Researcher: The target is outer membrane protein H.8 from Neisseria gonorrhoeae.

Target sequence: CSQEPAAPAAEATPAGEAPASEAPAAEAAPADAAEAPAAGNCAATVESNDNMQFNTKDIQVSKACKEFTITLKHTGTQPKASMGHNLVIAKAEDMDGVFKDGVGAADTDYVKPDDARVVAHTKLIGGGEESSLTLDPAKLADGDYKFACTFPGHGALMNGKVTLVD

Starting nanobody, numbered sequentially along the chain: QVQLQESGGGLVQAGGSLRLSCAASGSIDDFNLMGWYRQAPGKEREFVAAIILGIIPLYRDSVKGRFTISRDNAKNTVYLQMNSLKPEDTAVYYCAASEGFNIDDAKYWGQGTQVTVSS

In silico complex, binder last:
């Protein structure tokens, strides 16, 4: 399993799971500034495509959330083996090492098994598929975090920052 | 400090081919990114092709299928074979490298070599 620091958030599993089965939880009513913060923006969707692009360079994660869910969608048509994408979260300073150690880890979605540097990651997906990760936003408070695709070579183009917000 | 030297630029008619070379003054084994960028007059510099982690070729979409990047570790040299050249490929081509692999953060740069594709 992908190991997150001992957090109460659901761990993202690095291996073997079917694509995430559901859209982000419950109704996405635009948060109308209710003072009940448990429901706000606790989910985000990121798209990826056949041109090795994410549709964003910044994922904003609310620290008011007990658990935050990111769903990655692959809007292209190419298969996982040739244009696979995942979304992997680690500190900016660690990401090069995560990429290097992931190149040989095809059997675990190009993420080294039990990589302590990885906060959370999705499965590797091909065109038309999707996969989700969950994380505890508190785990992002100790540094500068990034997201990236670790399919070999993709991280050179497919990366961005993870910004912890109120 | 590693120095990068480009060669092989020139004038060619549309549909033609050129092969660019980039020789490094030292070992390229520590470069997780080495490849080519280009800048046309009045435009921002753009990524063209690179070898990531010493083995994985990466291409800009507009050159995929026409350009091929390769590497010769014994000569500390990276090559860009450019086939089916188009006038829009006209630019100064720069060799670049980095110990990191983010294409936006290339660190070492050559002086550039002019490629001109006439219609």
């Amino acid at each position: 399993c992908s190991q997150e620091p001992a957090a109460p958030a659901a761990e993202a599993t690095p291996a073997g799971e079917a694509p995430a089965s559901e859209a982000p939880a419950a109704e996405a009513a635009p948060a109308d500034a209710a003072e009940a913060p448990a429901a706000g923006n606790c989910a985000a969707t990121v798209e990826s495509n056949d041109n090795m692009q994410f549709n964003t360079k910044d994922i904003q994660v609310s620290k008011a959330c007990k658990e935050f869910t990111i769903t990655l969608k692959h809007t292209g048509t190419q298969p996982k083996a040739s244009m696979g994408h995942n979304l992997v979260i680690a500190k900016a300073e660690d990401m090069d090492g995560v990429f290097k150690d992931g190149v040989g880890a095809a059997d675990t979605d190009y993420v080294k098994p039990d990589d302590a540097r990885v906060v959370a990651h999705t499965k590797l997906i091909g065109g038309g598929e999707e996969s989700s990760l969950t994380l505890d936003p508190a785990k992002l408070a100790d540094g500068d975090y990034k997201f990236a695709c670790t399919f070999p070579g993709h991280g050179a183009l497919m990366n961005g920052k993870v910004t912890l917000v109120d | 400090q590693v120095q990068l030297q480009e060669s092989g630029g020139g004038l060619v008619q549309a549909g033609g081919s050129l092969r660019l070379s980039c020789a490094a003054s030292g070992s390229i084994d520590d470069f997780n990114l080495m490849g080519w960028y280009r800048q046309a007059p009045g435009k921002e510099r753009e990524f063209v092709a690179a070898i990531i982690l010493g083995i994985i070729p990466l291409y800009r979409d507009s050159v995929k299928g026409r350009f091929t990047i390769s590497r010769d570790n014994a000569k500390n040299t990276v090559y860009l074979q450019m086939n089916s050249l188009k006038p829009e490929d006209t630019a100064v081509y720069y060799c670049a490298a980095s110990e990191g692999f983010n294409i936006d953060d290339a660190k070492y740069w050559g002086q550039g070599t002019q490629v001109t594709v006439s219609s």

Modeller: Every structure and every effect on binding here is a computed prediction, not a measurement.

Researcher: Would I52→N, in the nanobody's CDR2, disrupt binding to the target?

Modeller: Yes, predicted binding is weaker. A branched hydrophobic side chain becomes a polar amide, but neither this design nor the starting one has a reliable placement on the target, so no particular contact can be blamed.

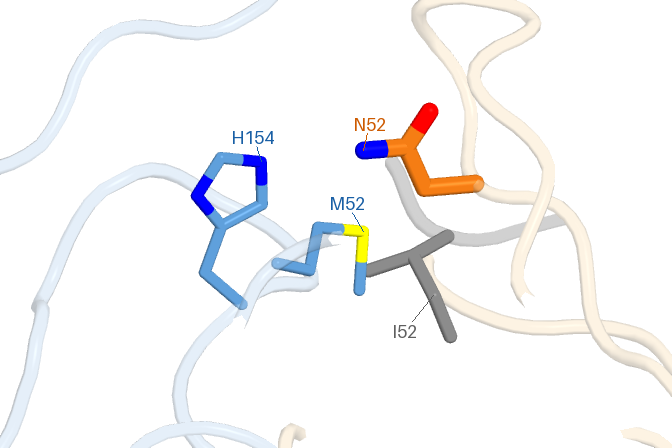
I52→N near target M52 and H154, with the old binder laid onto the new pose, the old side chain gray, the new one orange and target residues blue. Dashes in these pictures mark polar contacts in a single prediction; only those that persist from model to model count as bonds in the text.

Researcher: What does N32→D, in CDR1, do to the strength of the complex?

Modeller: It is predicted to weaken it. Aspartate keeps roughly the shape of asparagine and adds a negative charge. The pose remains uncertain, so I can't say what that charge meets.

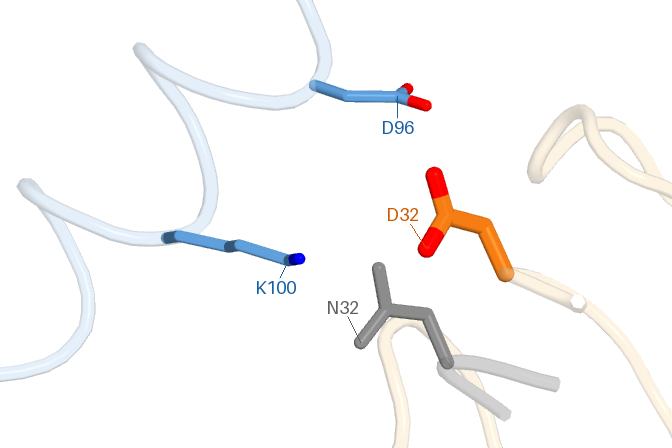
N32→D, with target D96 and K100.

Researcher: So if I introduce N32→E/I56→W, does binding go down?

Modeller: Yes, it is expected to drop. CDR1 gains an acid and CDR2 a bulky aromatic ring. There is still no dependable pose, and the effects of the two replacements can't be separated.

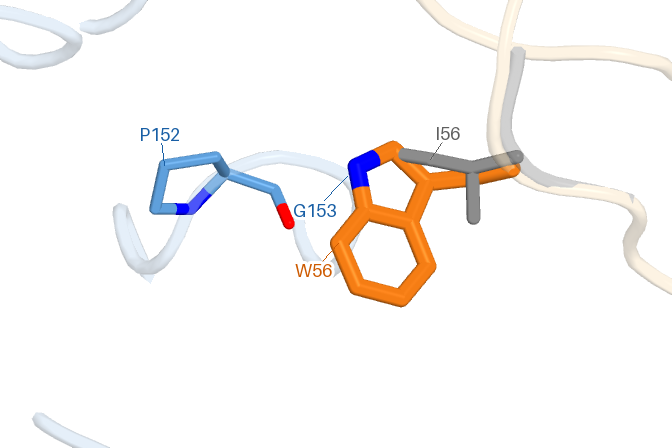
I56→W near target P152 and G153, with the old binder overlaid on the new pose.

Researcher: Would L58→G/I103→V disrupt binding?

Modeller: Yes, modelled binding suffers. Position 58 in CDR2 loses its side chain and gains backbone freedom, while position 103 in CDR3 is trimmed by one carbon. Neither can be singled out, and the placement is unresolved.

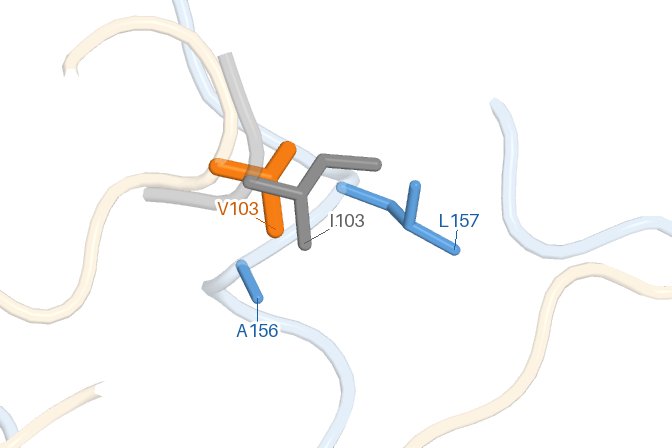
I103→V, with target A156 and L157.

Researcher: What does L58→E/I103→V do to the complex?

Modeller: It weakens it in the prediction. The same trim now accompanies an acid in place of leucine. Both designs remove a hydrophobic side chain at 58, a possible common cause, though neither offers trustworthy contacts.

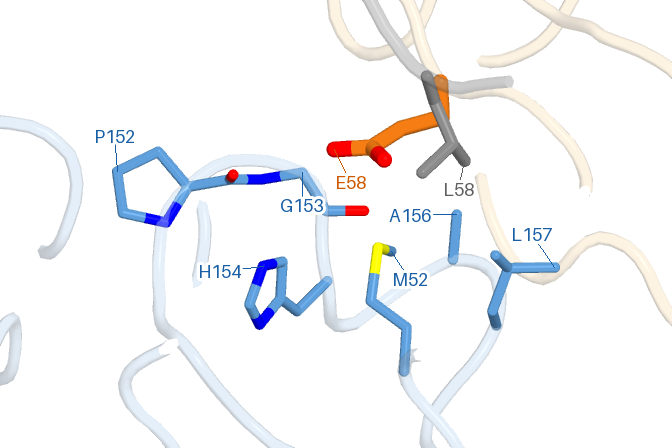
L58→E among target M52, P152, G153, H154, A156 and L157.

Researcher: If I introduce L53→Q/F101→Y, does binding go down?

Modeller: Yes, computed binding falls. Both replacements add polarity, an amide in CDR2 and a ring hydroxyl in CDR3. Without a settled pose, the cause stays open.

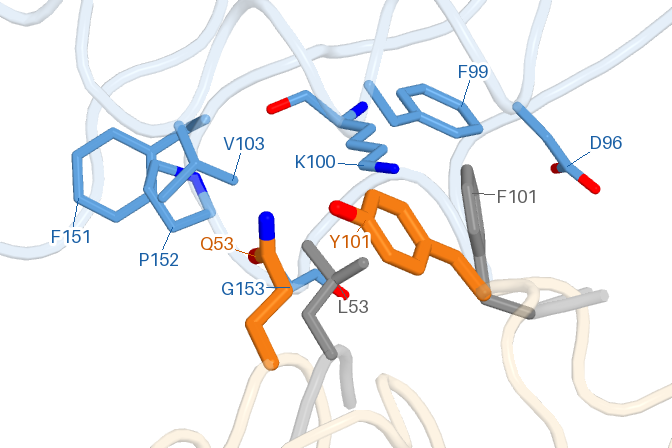
L53→Q/F101→Y, with target D96, F99, K100, V103, F151, P152 and G153.

Researcher: Would F101→G disrupt binding?

Modeller: Yes, it is predicted to impair it. Glycine removes a broad aromatic surface and may loosen CDR3, but the pose is too uncertain to tell whether either matters. The starting sequence is still the running best.

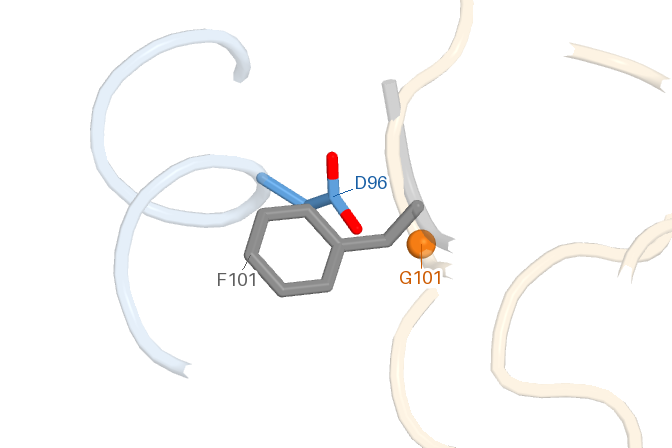
F101→G near target D96, with the old binder laid onto the new pose.

Researcher: What does E99→R, in CDR3, do to the strength of the complex?

Modeller: It strengthens the modelled complex and becomes the running best. The nanobody now has a credible pose, in which R99 just grazes target D96. Swapping a negative charge for a positive one near an aspartate could help, but so faint a contact hardly explains the gain.

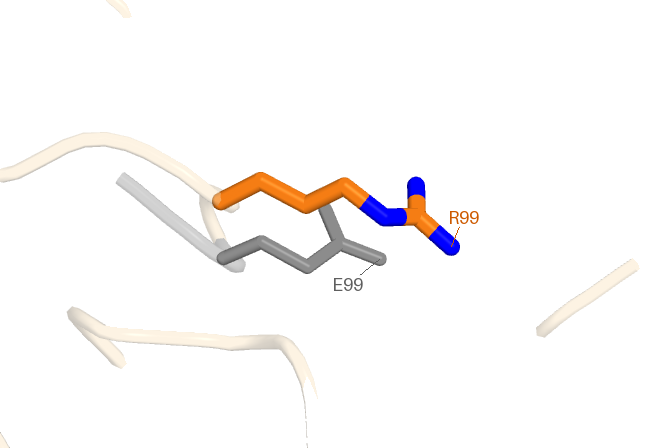
E99→R, with no target residue close enough to draw.

Researcher: So if I add I103→L to that, does binding go down?

Modeller: Yes, predicted binding drops. Like isoleucine, leucine rests against target A156 and L157 and makes a backbone-to-backbone hydrogen bond with A156. Elsewhere, binder L33 gains contact with target A156, and binder F47 with target M52 and L157, while binder F101 loses its packing against target K100. Moving the side chain's branch point may seat the loop less well, despite the added contacts.

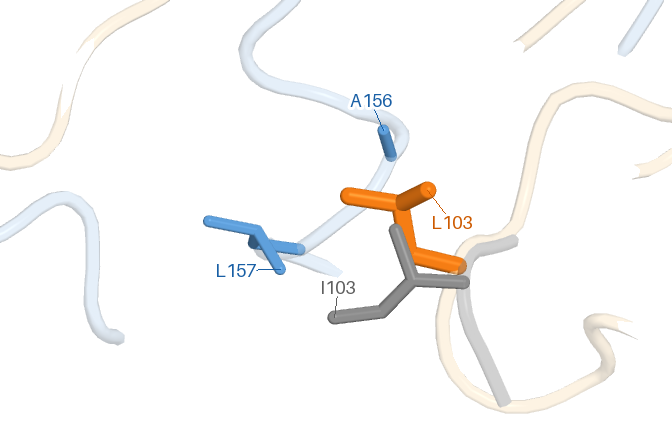
I103→L beside target A156 and L157.

Researcher: Would L58→S disrupt binding?

Modeller: Yes, binding is expected to weaken. In the running best, L58 lies against target M52, a natural pairing of two hydrophobic side chains. With the small, polar serine, the nanobody no longer has a reliable pose, which suggests that this contact helps hold it in place.

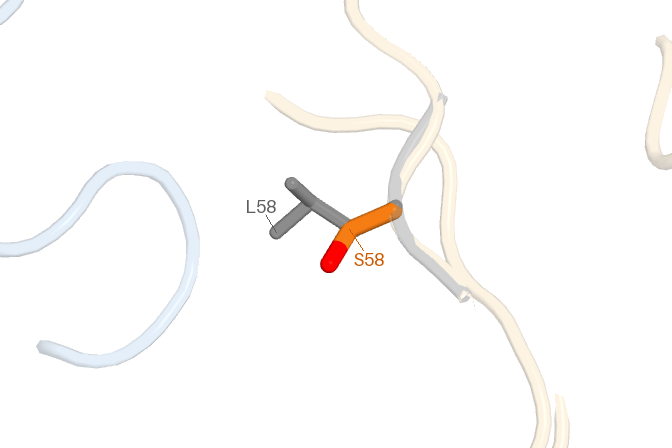
L58→S, with the old binder overlaid on the new pose and no target residue near enough to draw.

Researcher: What does L58→N do to the complex?

Modeller: It is predicted to weaken it severely. Again, a pose with leucine against target M52 gives way to an uncertain one. Asparagine is closer to leucine in size than serine is, yet fares worse, so lost bulk is unlikely to be the whole story. Its short amide may be a poor neighbour for methionine.

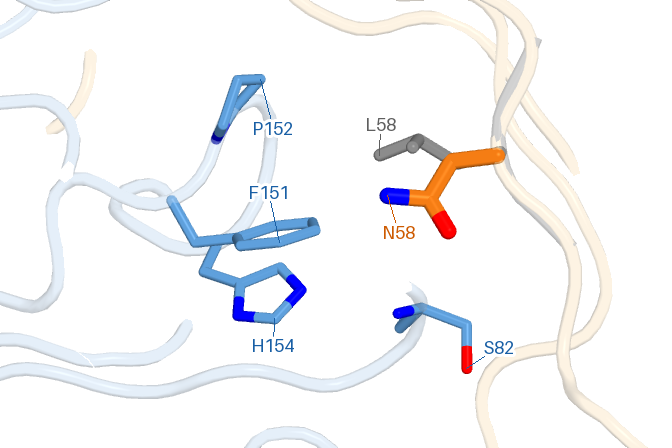
L58→N near target S82, F151, P152 and H154, with the old binder laid onto the new pose.

Researcher: If I introduce I103→V by itself, does binding go down?

Modeller: No, computed binding goes up, and valine joins R99 in the running best. It keeps the backbone hydrogen bond to target A156 and the packing against A156 and L157, and the binder's framework residue F47 now reaches L157 too. Valine branches next to the backbone, as isoleucine does and leucine doesn't, so this spot may prefer a compact residue of that shape. The earlier paired losses may therefore have come from position 58, although those designs also lacked R99.

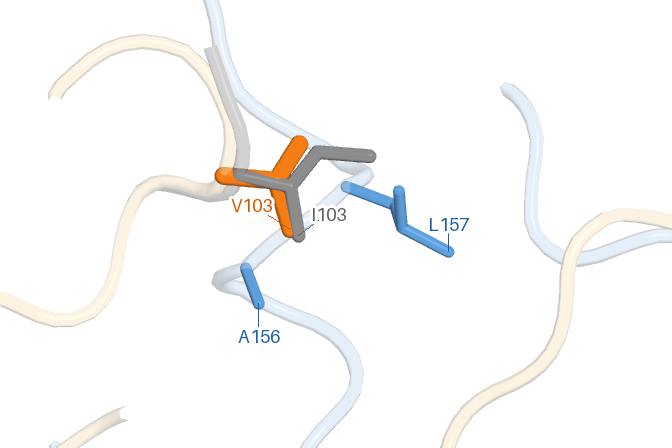
I103→V beside target A156 and L157.

Researcher: Would L58→Q disrupt binding?

Modeller: No, predicted binding looks undisturbed, and the running best keeps leucine. L58 now touches target M52 and L157. Glutamine keeps M52, gives up L157 and hydrogen-bonds to the backbone of target G153. Its longer, uncharged side chain may allow a compromise that serine and asparagine can't manage.

Other contacts adjust too. Binder L53 meets target V103, binder F101 gains a backbone hydrogen bond with target D96, and binder D61 trades packing against target N51 for a hydrogen bond to target Q53.

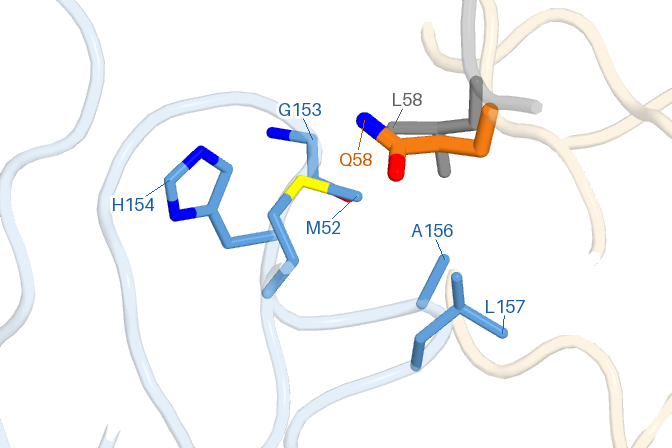
L58→Q among target M52, G153, H154, A156 and L157.

Researcher: What does P57→T/R99→E do to the strength of the complex?

Modeller: Nothing notable in the prediction, so neither replacement is kept. Position 57 in CDR2 makes no consistent target contact as proline or threonine. Position 99 loses its marginal touch on target D96, while binder L53 gains contact with target V103. Arginine thus seems dispensable in this background, unless threonine compensates for its loss.

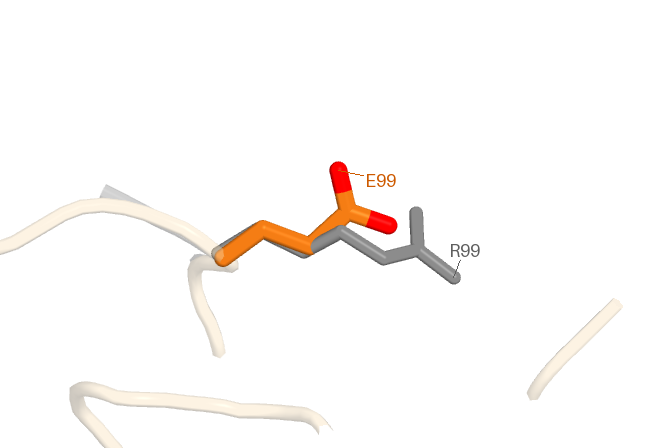
R99→E, with no target residue close enough to show.

Researcher: So if I introduce N32→E/N102→Y, does binding go down?

Modeller: No, it is expected to rise, and this design becomes the running best. N32 only brushes target K100, whereas E32 forms a salt bridge with it. In CDR3, N102 hydrogen-bonds to target N159, whereas Y102 lies against target F99, K146 and N159. A tyrosine ring can pack against both a phenyl ring and the hydrocarbon stem of a lysine. Either replacement could account for the gain.

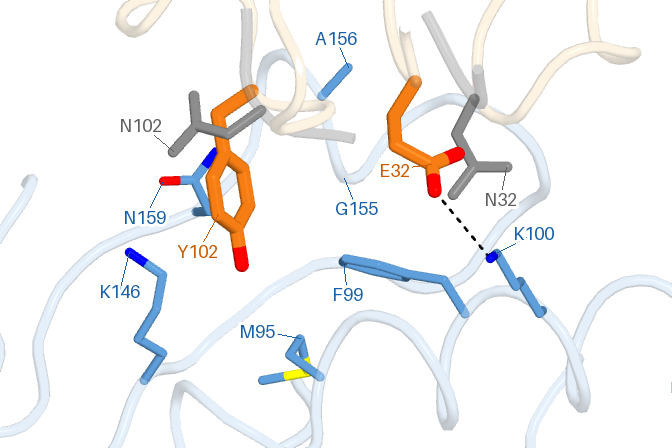
N32→E/N102→Y, with target M95, F99, K100, K146, G155, A156 and N159.

Researcher: Would Y102→S disrupt binding?

Modeller: Yes, modelled binding is badly disrupted. Serine hydrogen-bonds to target N159 but loses the ring's packing across F99, K146 and N159. Binder I56 also leaves target P152, and binder E44 comes near the like-charged target E22. A new backbone hydrogen bond between binder F101 and target D96 doesn't rescue it. Since E32 is still present, the tyrosine appears to matter in its own right.

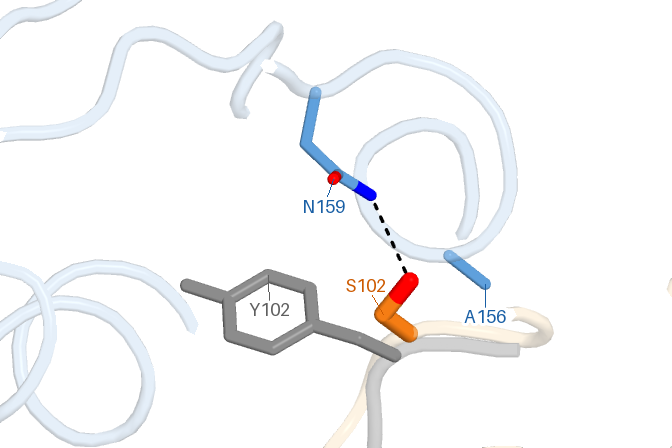
Y102→S near target A156 and N159, with the old binder overlaid on the new pose.

Researcher: What does Y102→Q do to the complex?

Modeller: It greatly weakens the predicted complex. The nanobody adopts a different pose, with Q102 hydrogen-bonding to the backbone of target A92 and resting against target D96, in place of tyrosine's partners. A long, flexible amide apparently can't stand in for the flat ring, and the running best keeps Y102.

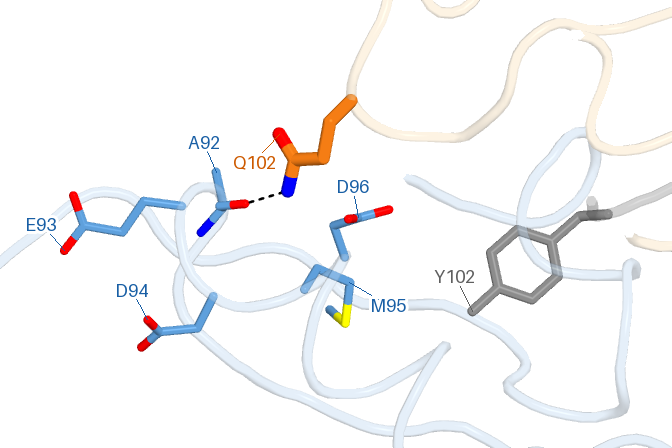
Y102→Q near target A92, E93, D94, M95 and D96, with the old binder laid onto the new pose.

Researcher: If I introduce E32→Q, does binding go down?

Modeller: No, predicted binding goes up, and glutamine is kept. It has nearly the shape of glutamate without the charge, so the salt bridge to target K100 fades to a light touch, and the pose shifts. That local change doesn't explain the gain, though the shift may improve the fit elsewhere. The salt bridge seems unnecessary, which makes Y102 the likelier source of the earlier paired improvement.

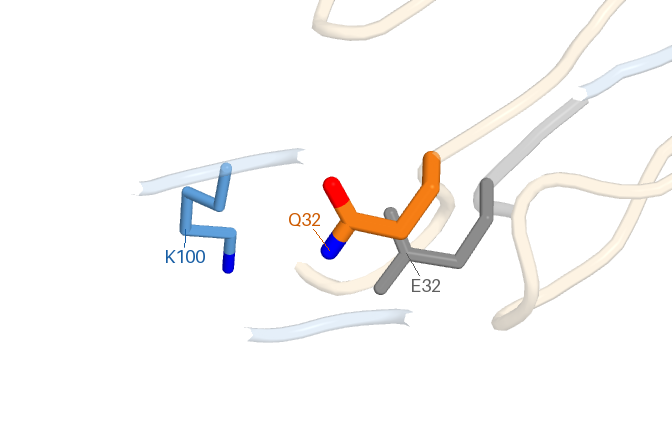
E32→Q beside target K100.

Researcher: Which design is best overall?

Modeller: That one, carrying N32→Q/E99→R/N102→Y/I103→V relative to the start. It is predicted to bind far better than the starting nanobody, with moderate confidence in the interface.

Its sequence: QVQLQESGGGLVQAGGSLRLSCAASGSIDDFQLMGWYRQAPGKEREFVAAIILGIIPLYRDSVKGRFTISRDNAKNTVYLQMNSLKPEDTAVYYCAASRGFYVDDAKYWGQGTQVTVSS

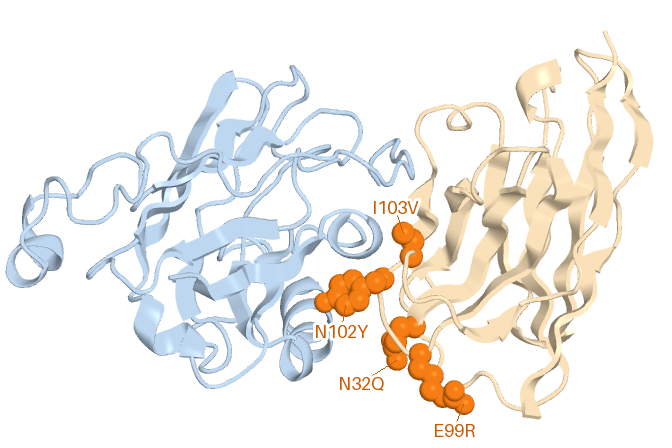
The whole final complex, with the target pale blue, the binder pale orange and the side chains that differ from the start as orange spheres.

Researcher: What does this target want from a binder?

Modeller: The predictions favor a CDR3 with two aromatic residues followed by a compact hydrophobic one. F101 lies against target D96, F99 and K100, and Y102 against target F99, K146 and N159. Binder V103 fits against target A156 and L157 while pairing its backbone with A156. Next door, D104 forms a salt bridge with target K57, though no design tests its importance.

Around that loop, binder L58 covers target M52 and L157, with glutamine a tolerated alternative. Binder L53 meets target K100 and binder I56 meets target P152, while the framework's F47 and D61 rest on target L157 and N51 respectively. At binder position 32, neutral glutamine is favored over glutamate despite the nearby lysine. Arginine at 99 helps the starting sequence but may matter little afterwards.

The predictions argue against serine or asparagine at 58, glycine at 101, serine or glutamine at 102, and leucine at 103. On the whole, they favor well-fitted aromatic and hydrophobic packing over an extra hydrogen bond or salt bridge.